Side chain replacements in a minibinder against a Clostridium DUF3783 protein

The target was a DUF3783 domain-containing protein from Clostridium, possibly just one domain of it: MNSSKNILVYGVEPSKILFLNSFFSKNRLPSCNCIDDSMENMIMSDILKDASKNTKCSSSKQSIIIFNNLSQVEMSTAIALIKKVLKPKPIFASITPNSITWTFAQLKEELINEKKFFEGK

The starting design was a 75-residue helical minibinder: SDEDVLIAYYLMMRIARSVEQLKAAFEEAARMSPRVKRYVRRLKRKGNLERLARELHANKNISYEEFVRKIEEFA

A model of the two together, with the target as the first chain:
């Protein structure tokens, strides 16, 4: 049973990660774990196993926040704090029984495609 | 805000392992958001809460926007 709580962050510049971590610490939320494009071929379950080892993150046109094992209240709090720091707001997602077996590339593509379909209407 | 709570509920819906978990998450969202509280009250009045929970659990591959529209349709 994996009880580790994670907030995975993609496409966010390091200075903003420092602000997020300060807010998260004050709210009993886990620190950010960075994901970058070098990890695209890693399966999400493997990324979560070693989440604390990658601290490298850089800005991207589209930022993504992926929650793992947070409660509903914790996610609501984190979303509010993140929206104060990141403009425009990132894509929010959670690790699911399906996506935990995907590569980061597969998950990223799915999230971006989902956003584009609704913005195109 | 109401949107933050709805996003969190949407993310919980995609994780839920049972209809019961999804119903419990909806009740928790109602405690955090007046907007969701009104949805839950209207759903209970119409007898649609269980139907909505089963529909969402069976069709988790919807966007956030579709998710909100589905709630409004049933409420």
């Amino acid at each position: 049973m994996n009880s580790s709580k994670n907030i995975l962050v993609y496409g966010v510049e390091p200075s903003k990660i420092l602000f997020l971590n300060s807010f998260f610490s004050k709210n009993r939320l886990p620190s950010c774990n960075c994901i970058d494009d070098s990890m695209e071929n890693m399966i999400m379950s493997d990324i979560l196993k070693d989440a604390s080892k990658n601290t490298k993150c850089s800005s991207s046109k589209q930022s993504i926040i992926i929650f793992n094992n947070l409660s509903q209240v914790e996610m609501s709090t984190a979303i509010a704090l993140i929206k104060k720091v990141l403009k425009p707001k990132p894509i929010f997602a959670s690790i699911t029984p399906n996506s935990i077996t995907w590569t980061f590339a597969q998950l990223k593509e799915e999230l971006i495609n989902e956003k584009k379909f609704f913005e195109g209407k | 805000s109401d949107e933050d709570v709805l996003i969190a509920y949407y993310l919980m819906m995609r994780i839920a392992r049972s209809v019961e978990q999804l119903k419990a998450a909806f009740e928790e969202a109602a405690r955090m958001s007046p907007r969701v509280k009104r949805y839950v009250r209207r759903l209970k009045r119409k007898g649609n809460l269980e139907r909505l929970a089963r529909e969402l659990h069976a069709n988790k591959n919807i966007s956030y926007e579709e998710f909100v529209r589905k709630i409004e349709e049933f409420a």

The site centred on a hydrophobic patch of the target, made of helical residues M75 and I79 and strand residues F67, F92 and A93. Binder helix 1 covered it with I7, A8 and L11, flanked by salt bridges from binder E3 and D4 to target lysines and from binder R14 to target E114. Binder helix 2 lay against target Q72 and V73, while helix 5 and the loop before it met target F118.

All structures and binding outcomes here were computational estimates, and none was measured. Each step modified the current lead, meaning the best design up to that point, and was compared with it.

In step 1, E28->D/Y64->R left the design a much weaker predicted binder. Binder E28, in helix 2, had rested against target Q72, while Y64, in helix 5, had no consistent partner on the target. The variant could not be placed reliably. Aspartate has less reach and favors helices less than glutamate, but losing the tyrosine might also have disturbed the fold.

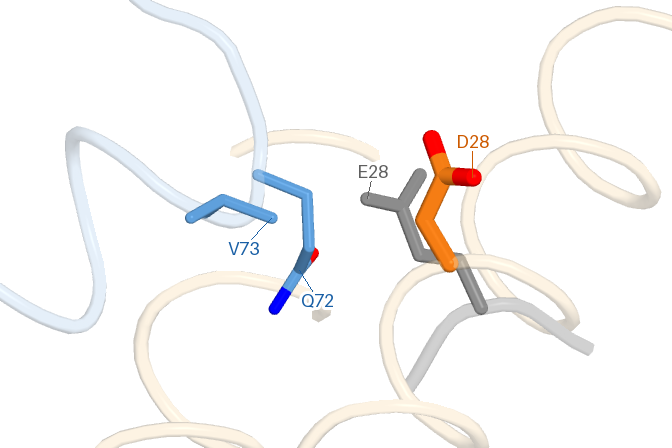
E28->D beside target Q72 and V73, with the old side chain gray, the new one orange and the target residues blue. Only one of the repeated predictions is pictured each time, with dashes for its possible hydrogen bonds; some don't hold up in repeat predictions, and the text doesn't count them.

Once Y9->A was introduced in step 2, the binder was predicted to hold the target far more loosely. Binder Y9, in helix 1, had only grazed target Q72, and the alanine variant had no dependable binding position. So slight a contact did not explain so large a loss.

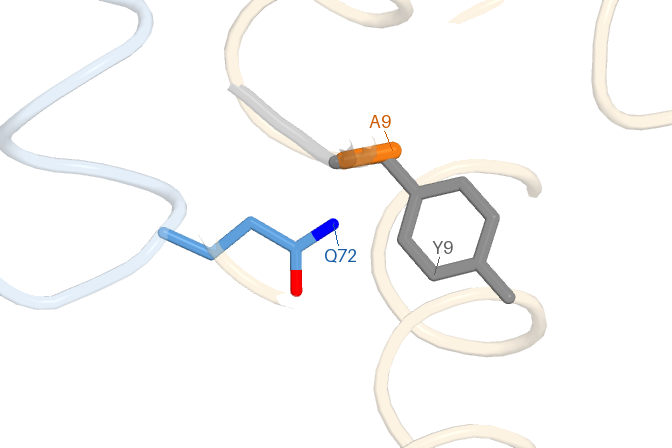
Y9->A near target Q72, with the variant overlaid on the earlier design's pose.

Per the model, A8->V/E28->D in step 3 probably impaired recognition of the target severely. Binder A8 had sat against target M75 and S76, where a branched valine may have been too bulky. With no trustworthy complex to inspect and E28 shortened as well, the blame could not be assigned.

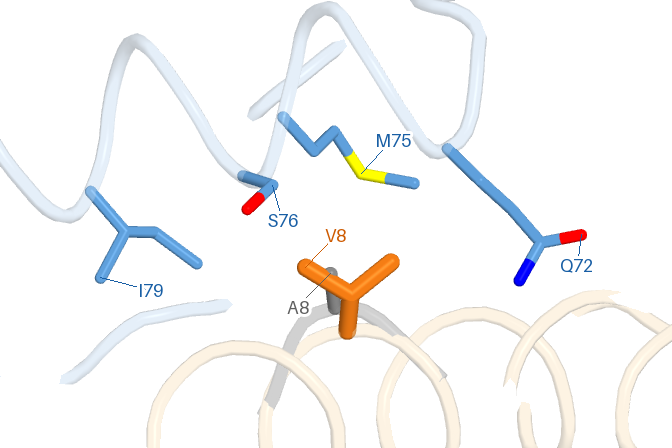
A8->V with target Q72, M75, S76 and I79.

The thing to know about E3->R/E65->S, step 4, was that it greatly weakened the predicted interaction. Binder E3 had formed salt bridges with target K83 and K89, and binder E65 had leaned on target F118. The new arrangement was uncertain. Repulsion between arginine and the lysines was a plausible cause, though the small serine may also have given up useful contact.

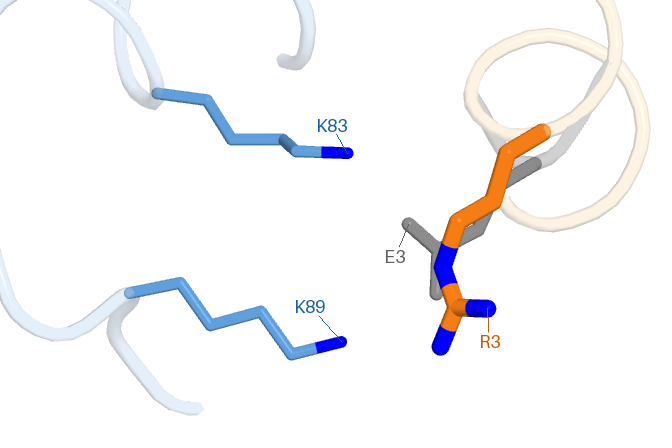
E3->R with target K83 and K89.

Step 5 tested M32->R, and the computed verdict was beneficial. In binder helix 2, methionine had touched target Q72 and V73, whereas arginine kept only V73. Arginine may have suited this edge of the site because its long stem can cover a valine while its charged tip stays in water. This variant became the current lead.

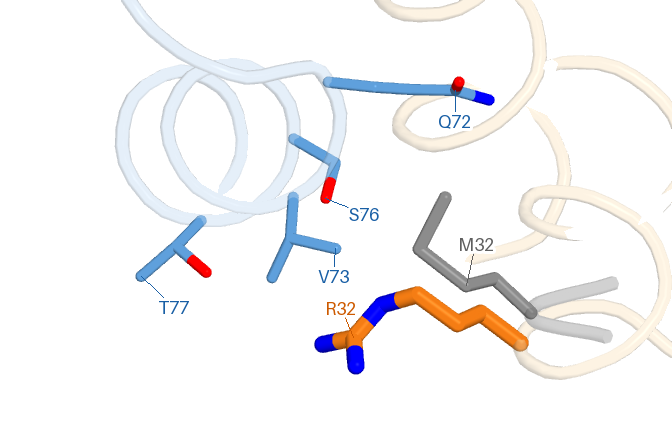
M32->R with target Q72, V73, S76 and T77.

The modeled complex for step 6 suggested that M12->Q left binding about where it was. Binder M12, in helix 1, had nestled against target Q72 and M75, while glutamine only brushed those residues and target L70 and S71. Target Q72 also gained contact with binder Y9 and lost it with binder E28. The methionine seemed dispensable, but the current lead stayed unchanged.

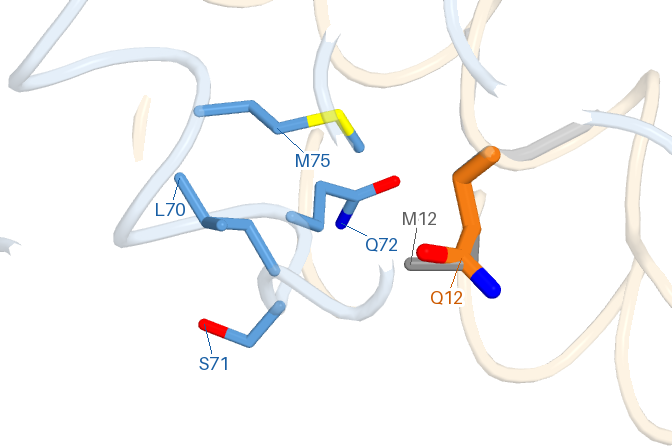
M12->Q with target L70, S71, Q72 and M75.

In step 7, E28->D/S63->D made for a far weaker binder in the prediction. Binder E28 had lain against target Q72 and V73, and binder loop residue S63 against target F118. No convincing complex emerged. Every variant carrying D28 had fared badly, which cast suspicion on it, but it was never tested alone.

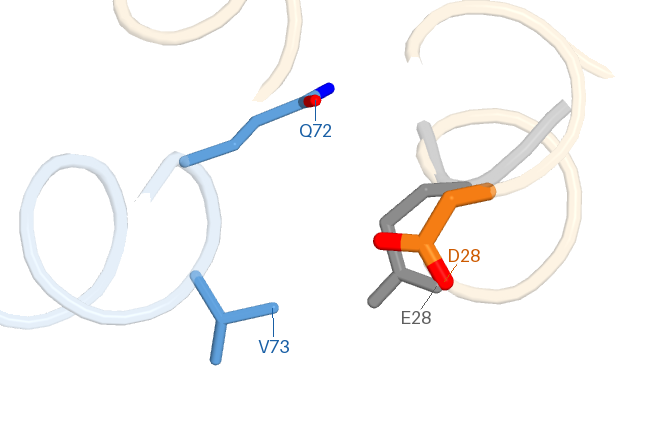
E28->D near target Q72 and V73, superimposed on the earlier design's pose.

With V5->A/L11->F in place for step 8, the binder was expected to bind much more loosely. Binder position 5 skimmed target S76 either way. F11 kept leucine's contacts with target F67, M75, F92 and A93, but simple packing replaced the backbone hydrogen bond to S94. The binder also lost the salt bridges from E3 to target K89 and from R14 to target E114, along with I7's contact with target F92. The larger ring may have levered helix 1 out of position.

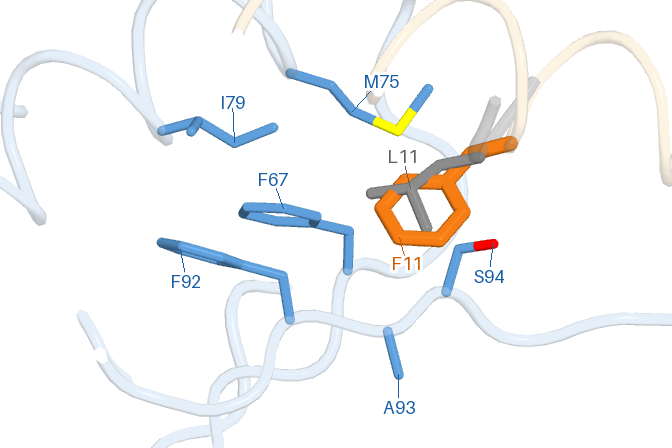
L11->F among target F67, M75, I79, F92, A93 and S94.

According to the model, A25->V in step 9 probably did serious harm to recognition. This helix 2 position of the binder kept its backbone hydrogen bond to target Q72, and binder L11 even gained packing against target S94, so the contacts did not account for the loss. Valine's branching may have been awkward in a helix so close to the target.

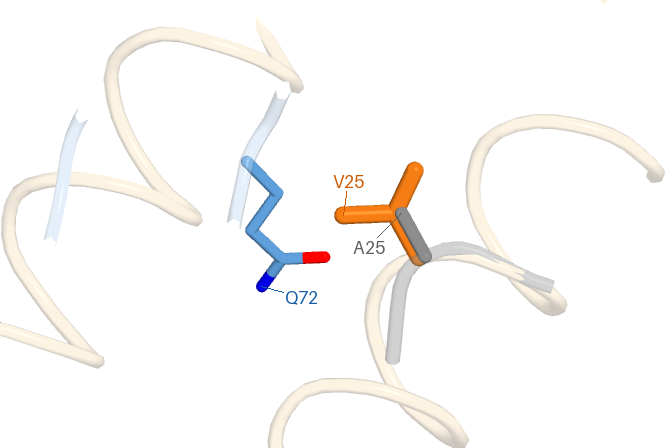
A25->V beside target Q72.

The main point about step 10, V5->L/I15->E/A25->D, was that it sharply weakened the computed interaction. Binder L5 now pressed against target Q72 and S76. Binder E15 kept isoleucine's contact with target T96 and added packing and a hydrogen bond with S94, while D25 retained the backbone bond to target Q72. Binder D4 also reached target S76, and binder A29 made a backbone hydrogen bond to Q72. However, binder E3 lost its bridges to target K83 and K89, and I7 left target F92. Those losses may have outweighed the gains.

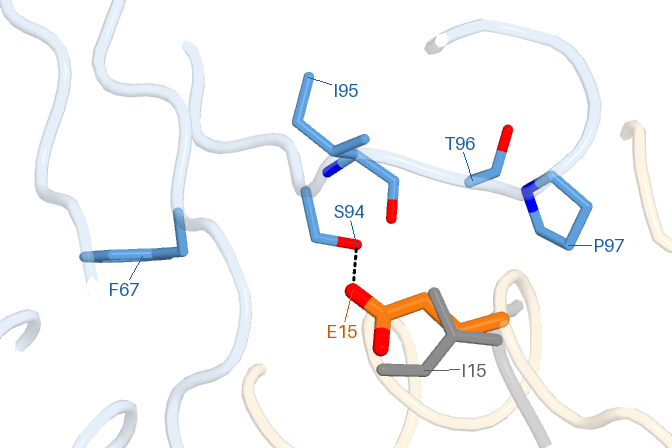
I15->E with target F67, S94, I95, T96 and P97.

For D4->Y/V5->A in step 11, the predicted verdict was strongly detrimental. Binder D4 had fitted against target I79 and A80 while pairing with K83, whereas binder V5 hardly reached target S76. The variant's placement was unresolved. A bulky, neutral tyrosine could not have kept that salt bridge, making it the likelier culprit, although V5->A had also been part of the loss in step 8.

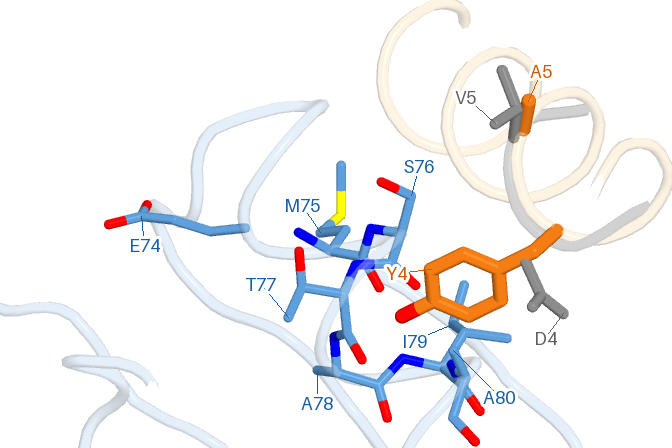
D4->Y/V5->A laid onto the earlier design's pose, with target residues E74 through A80.

Modeling suggested that D4->Q/Y9->F/R14->N, step 12, loosened binding greatly relative to the current lead. It removed the binder charges that had paired with target K83 and E114, plus the hydroxyl of binder Y9 near target Q72. No reliable geometry was obtained. Weaker electrostatic attraction along helix 1 was a reasonable guess, but the replacements were not separated.

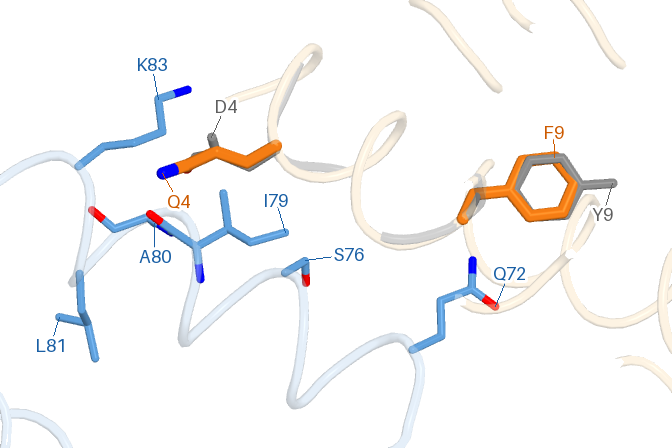
D4->Q/Y9->F on the earlier design's pose, with target Q72, S76, I79, A80, L81 and K83.

In step 13, S1->L/Y10->E/L11->H left a much poorer predicted binder. Binder S1 and Y10 had made only glancing contact with target K83 and E114, respectively, while L11 had occupied the hydrophobic centre. The model found no secure placement. A polar histidine among target F67, M75 and F92 could have been costly, as could a new negative charge near E114.

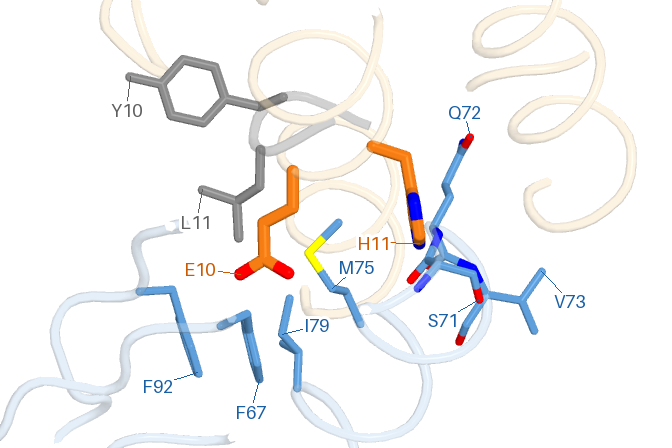
Y10->E/L11->H overlaid on the earlier design's pose, with target residues including F67, M75, I79 and F92.

Once Y9->L/R32->M/K60->P was applied in step 14, modeled binding became far looser. The variant, whose position on the target was uncertain, changed the binder residue beside target Q72 and undid the helpful arginine beside V73. Binder K60 had no lasting target contact, but proline restricts the backbone and might have distorted its loop. Any of these could have contributed.

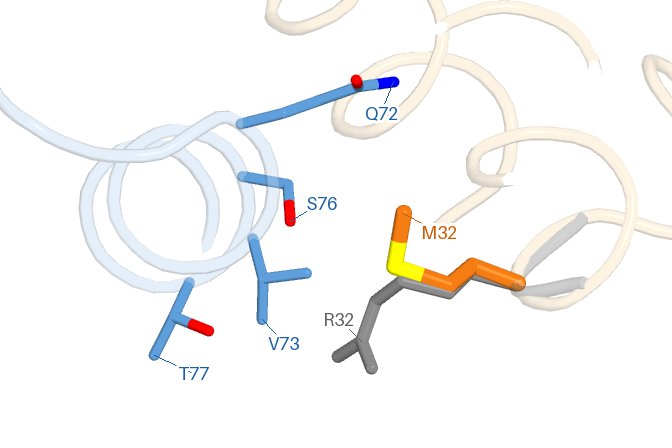
R32->M on the earlier design's pose, with target Q72, V73, S76 and T77.

Per the model, M12->Q/E65->W/V68->L in step 15 probably enhanced recognition. Binder E65 had by then only skimmed target F118, and tryptophan settled against it. Binder Q12 touched target L70, Q72 and M75 lightly, binder E28 lost its packing against Q72, and position 68 remained without a steady target contact. Since M12->Q alone had been neutral, aromatic packing was an appealing explanation, though L68 might have helped within the binder. All three joined R32 in the current lead.

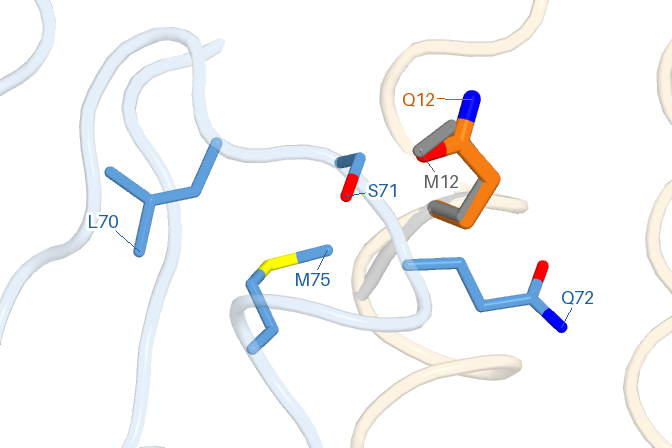
M12->Q beside target L70, S71, Q72 and M75.

The upshot of step 16, A25->V on this new background, was a greatly weakened predicted interaction. This time the binder's backbone hydrogen bond to target Q72 gave way to plain packing. Because valine had also hurt in step 9 with that bond intact, a need for a small, helix-friendly residue fitted both results better than the lost bond did.

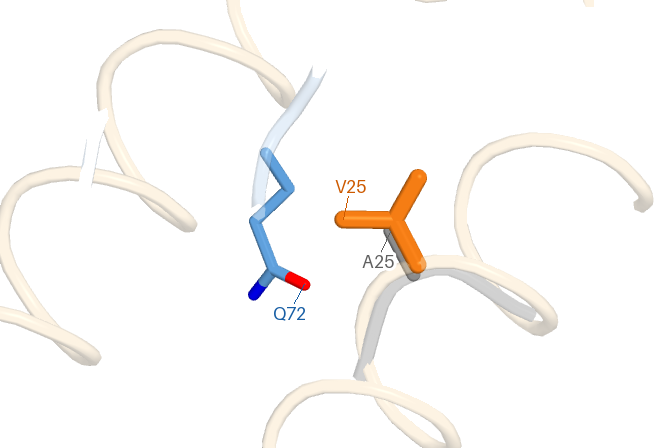
A25->V next to target Q72.

Step 17 tested Y9->A, and the model's verdict was beneficial. Binder position 9 only grazed target Q72 before and after, but Q72 regained contact with binder E28 and lost it with binder A8. Removing the ring may have let Q72 settle toward helix 2. The same replacement had been very damaging in step 2, so its effect apparently depended on the intervening changes, perhaps the nearby Q12. A9 was carried into the current lead.

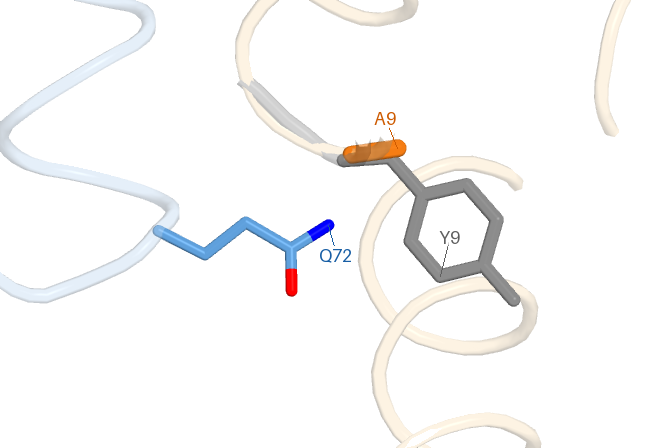
Y9->A beside target Q72.

The modeled complex for step 18 suggested that A9->L/W65->Y tightened binding. Binder L9 still only brushed target Q72, and Y65 lay against target F118 as tryptophan had, so the contacts offered no clear explanation. Leucine may have filled space within the binder, or the smaller ring may have fitted better. Both replacements were kept.

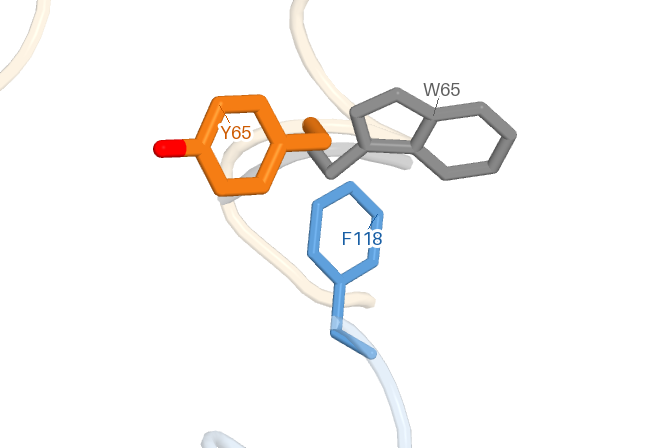
W65->Y beside target F118.

That variant was the best overall and was predicted to bind far better than the start, from which it differed by Y9->L/M12->Q/M32->R/E65->Y/V68->L. Its sequence was: SDEDVLIALYLQMRIARSVEQLKAAFEEAARRSPRVKRYVRRLKRKGNLERLARELHANKNISYYEFLRKIEEFA

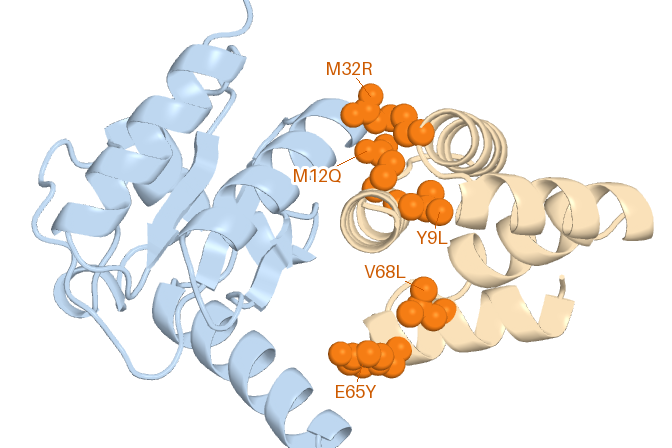
The whole final complex, with the target pale blue, the binder pale orange and the side chains that differ from the start as orange spheres.

In this confidently modeled complex, binder helix 1 still carried the core of the interface. The predictions favored keeping I7 against target I79 and F92, a small A8 against M75 and S76, leucine at 11 among F67, M75, F92 and A93, and I15 against T96. They also favored acidic residues at binder positions 3 and 4, facing target K83 and K89. The salt bridge from binder R14 to target E114 was absent from the final interface, so it seemed less essential.

Around that core, the predictions favored alanine at binder position 25, with its backbone bond to target Q72, glutamate at 28 beside Q72 and V73, and arginine at 32 on V73. Glutamine was tolerated at binder position 12, and the best designs met target F118 with S63 and an aromatic residue at 65. The clearest thing to avoid was valine at 25. Removing the acids at 3 and 4, enlarging A8, putting a ring at 11 or shortening E28 also looked unfavorable, though each was tried only alongside other changes. Position 9 had no fixed preference, and the predictions supported replacing its tyrosine only after other binder positions had changed.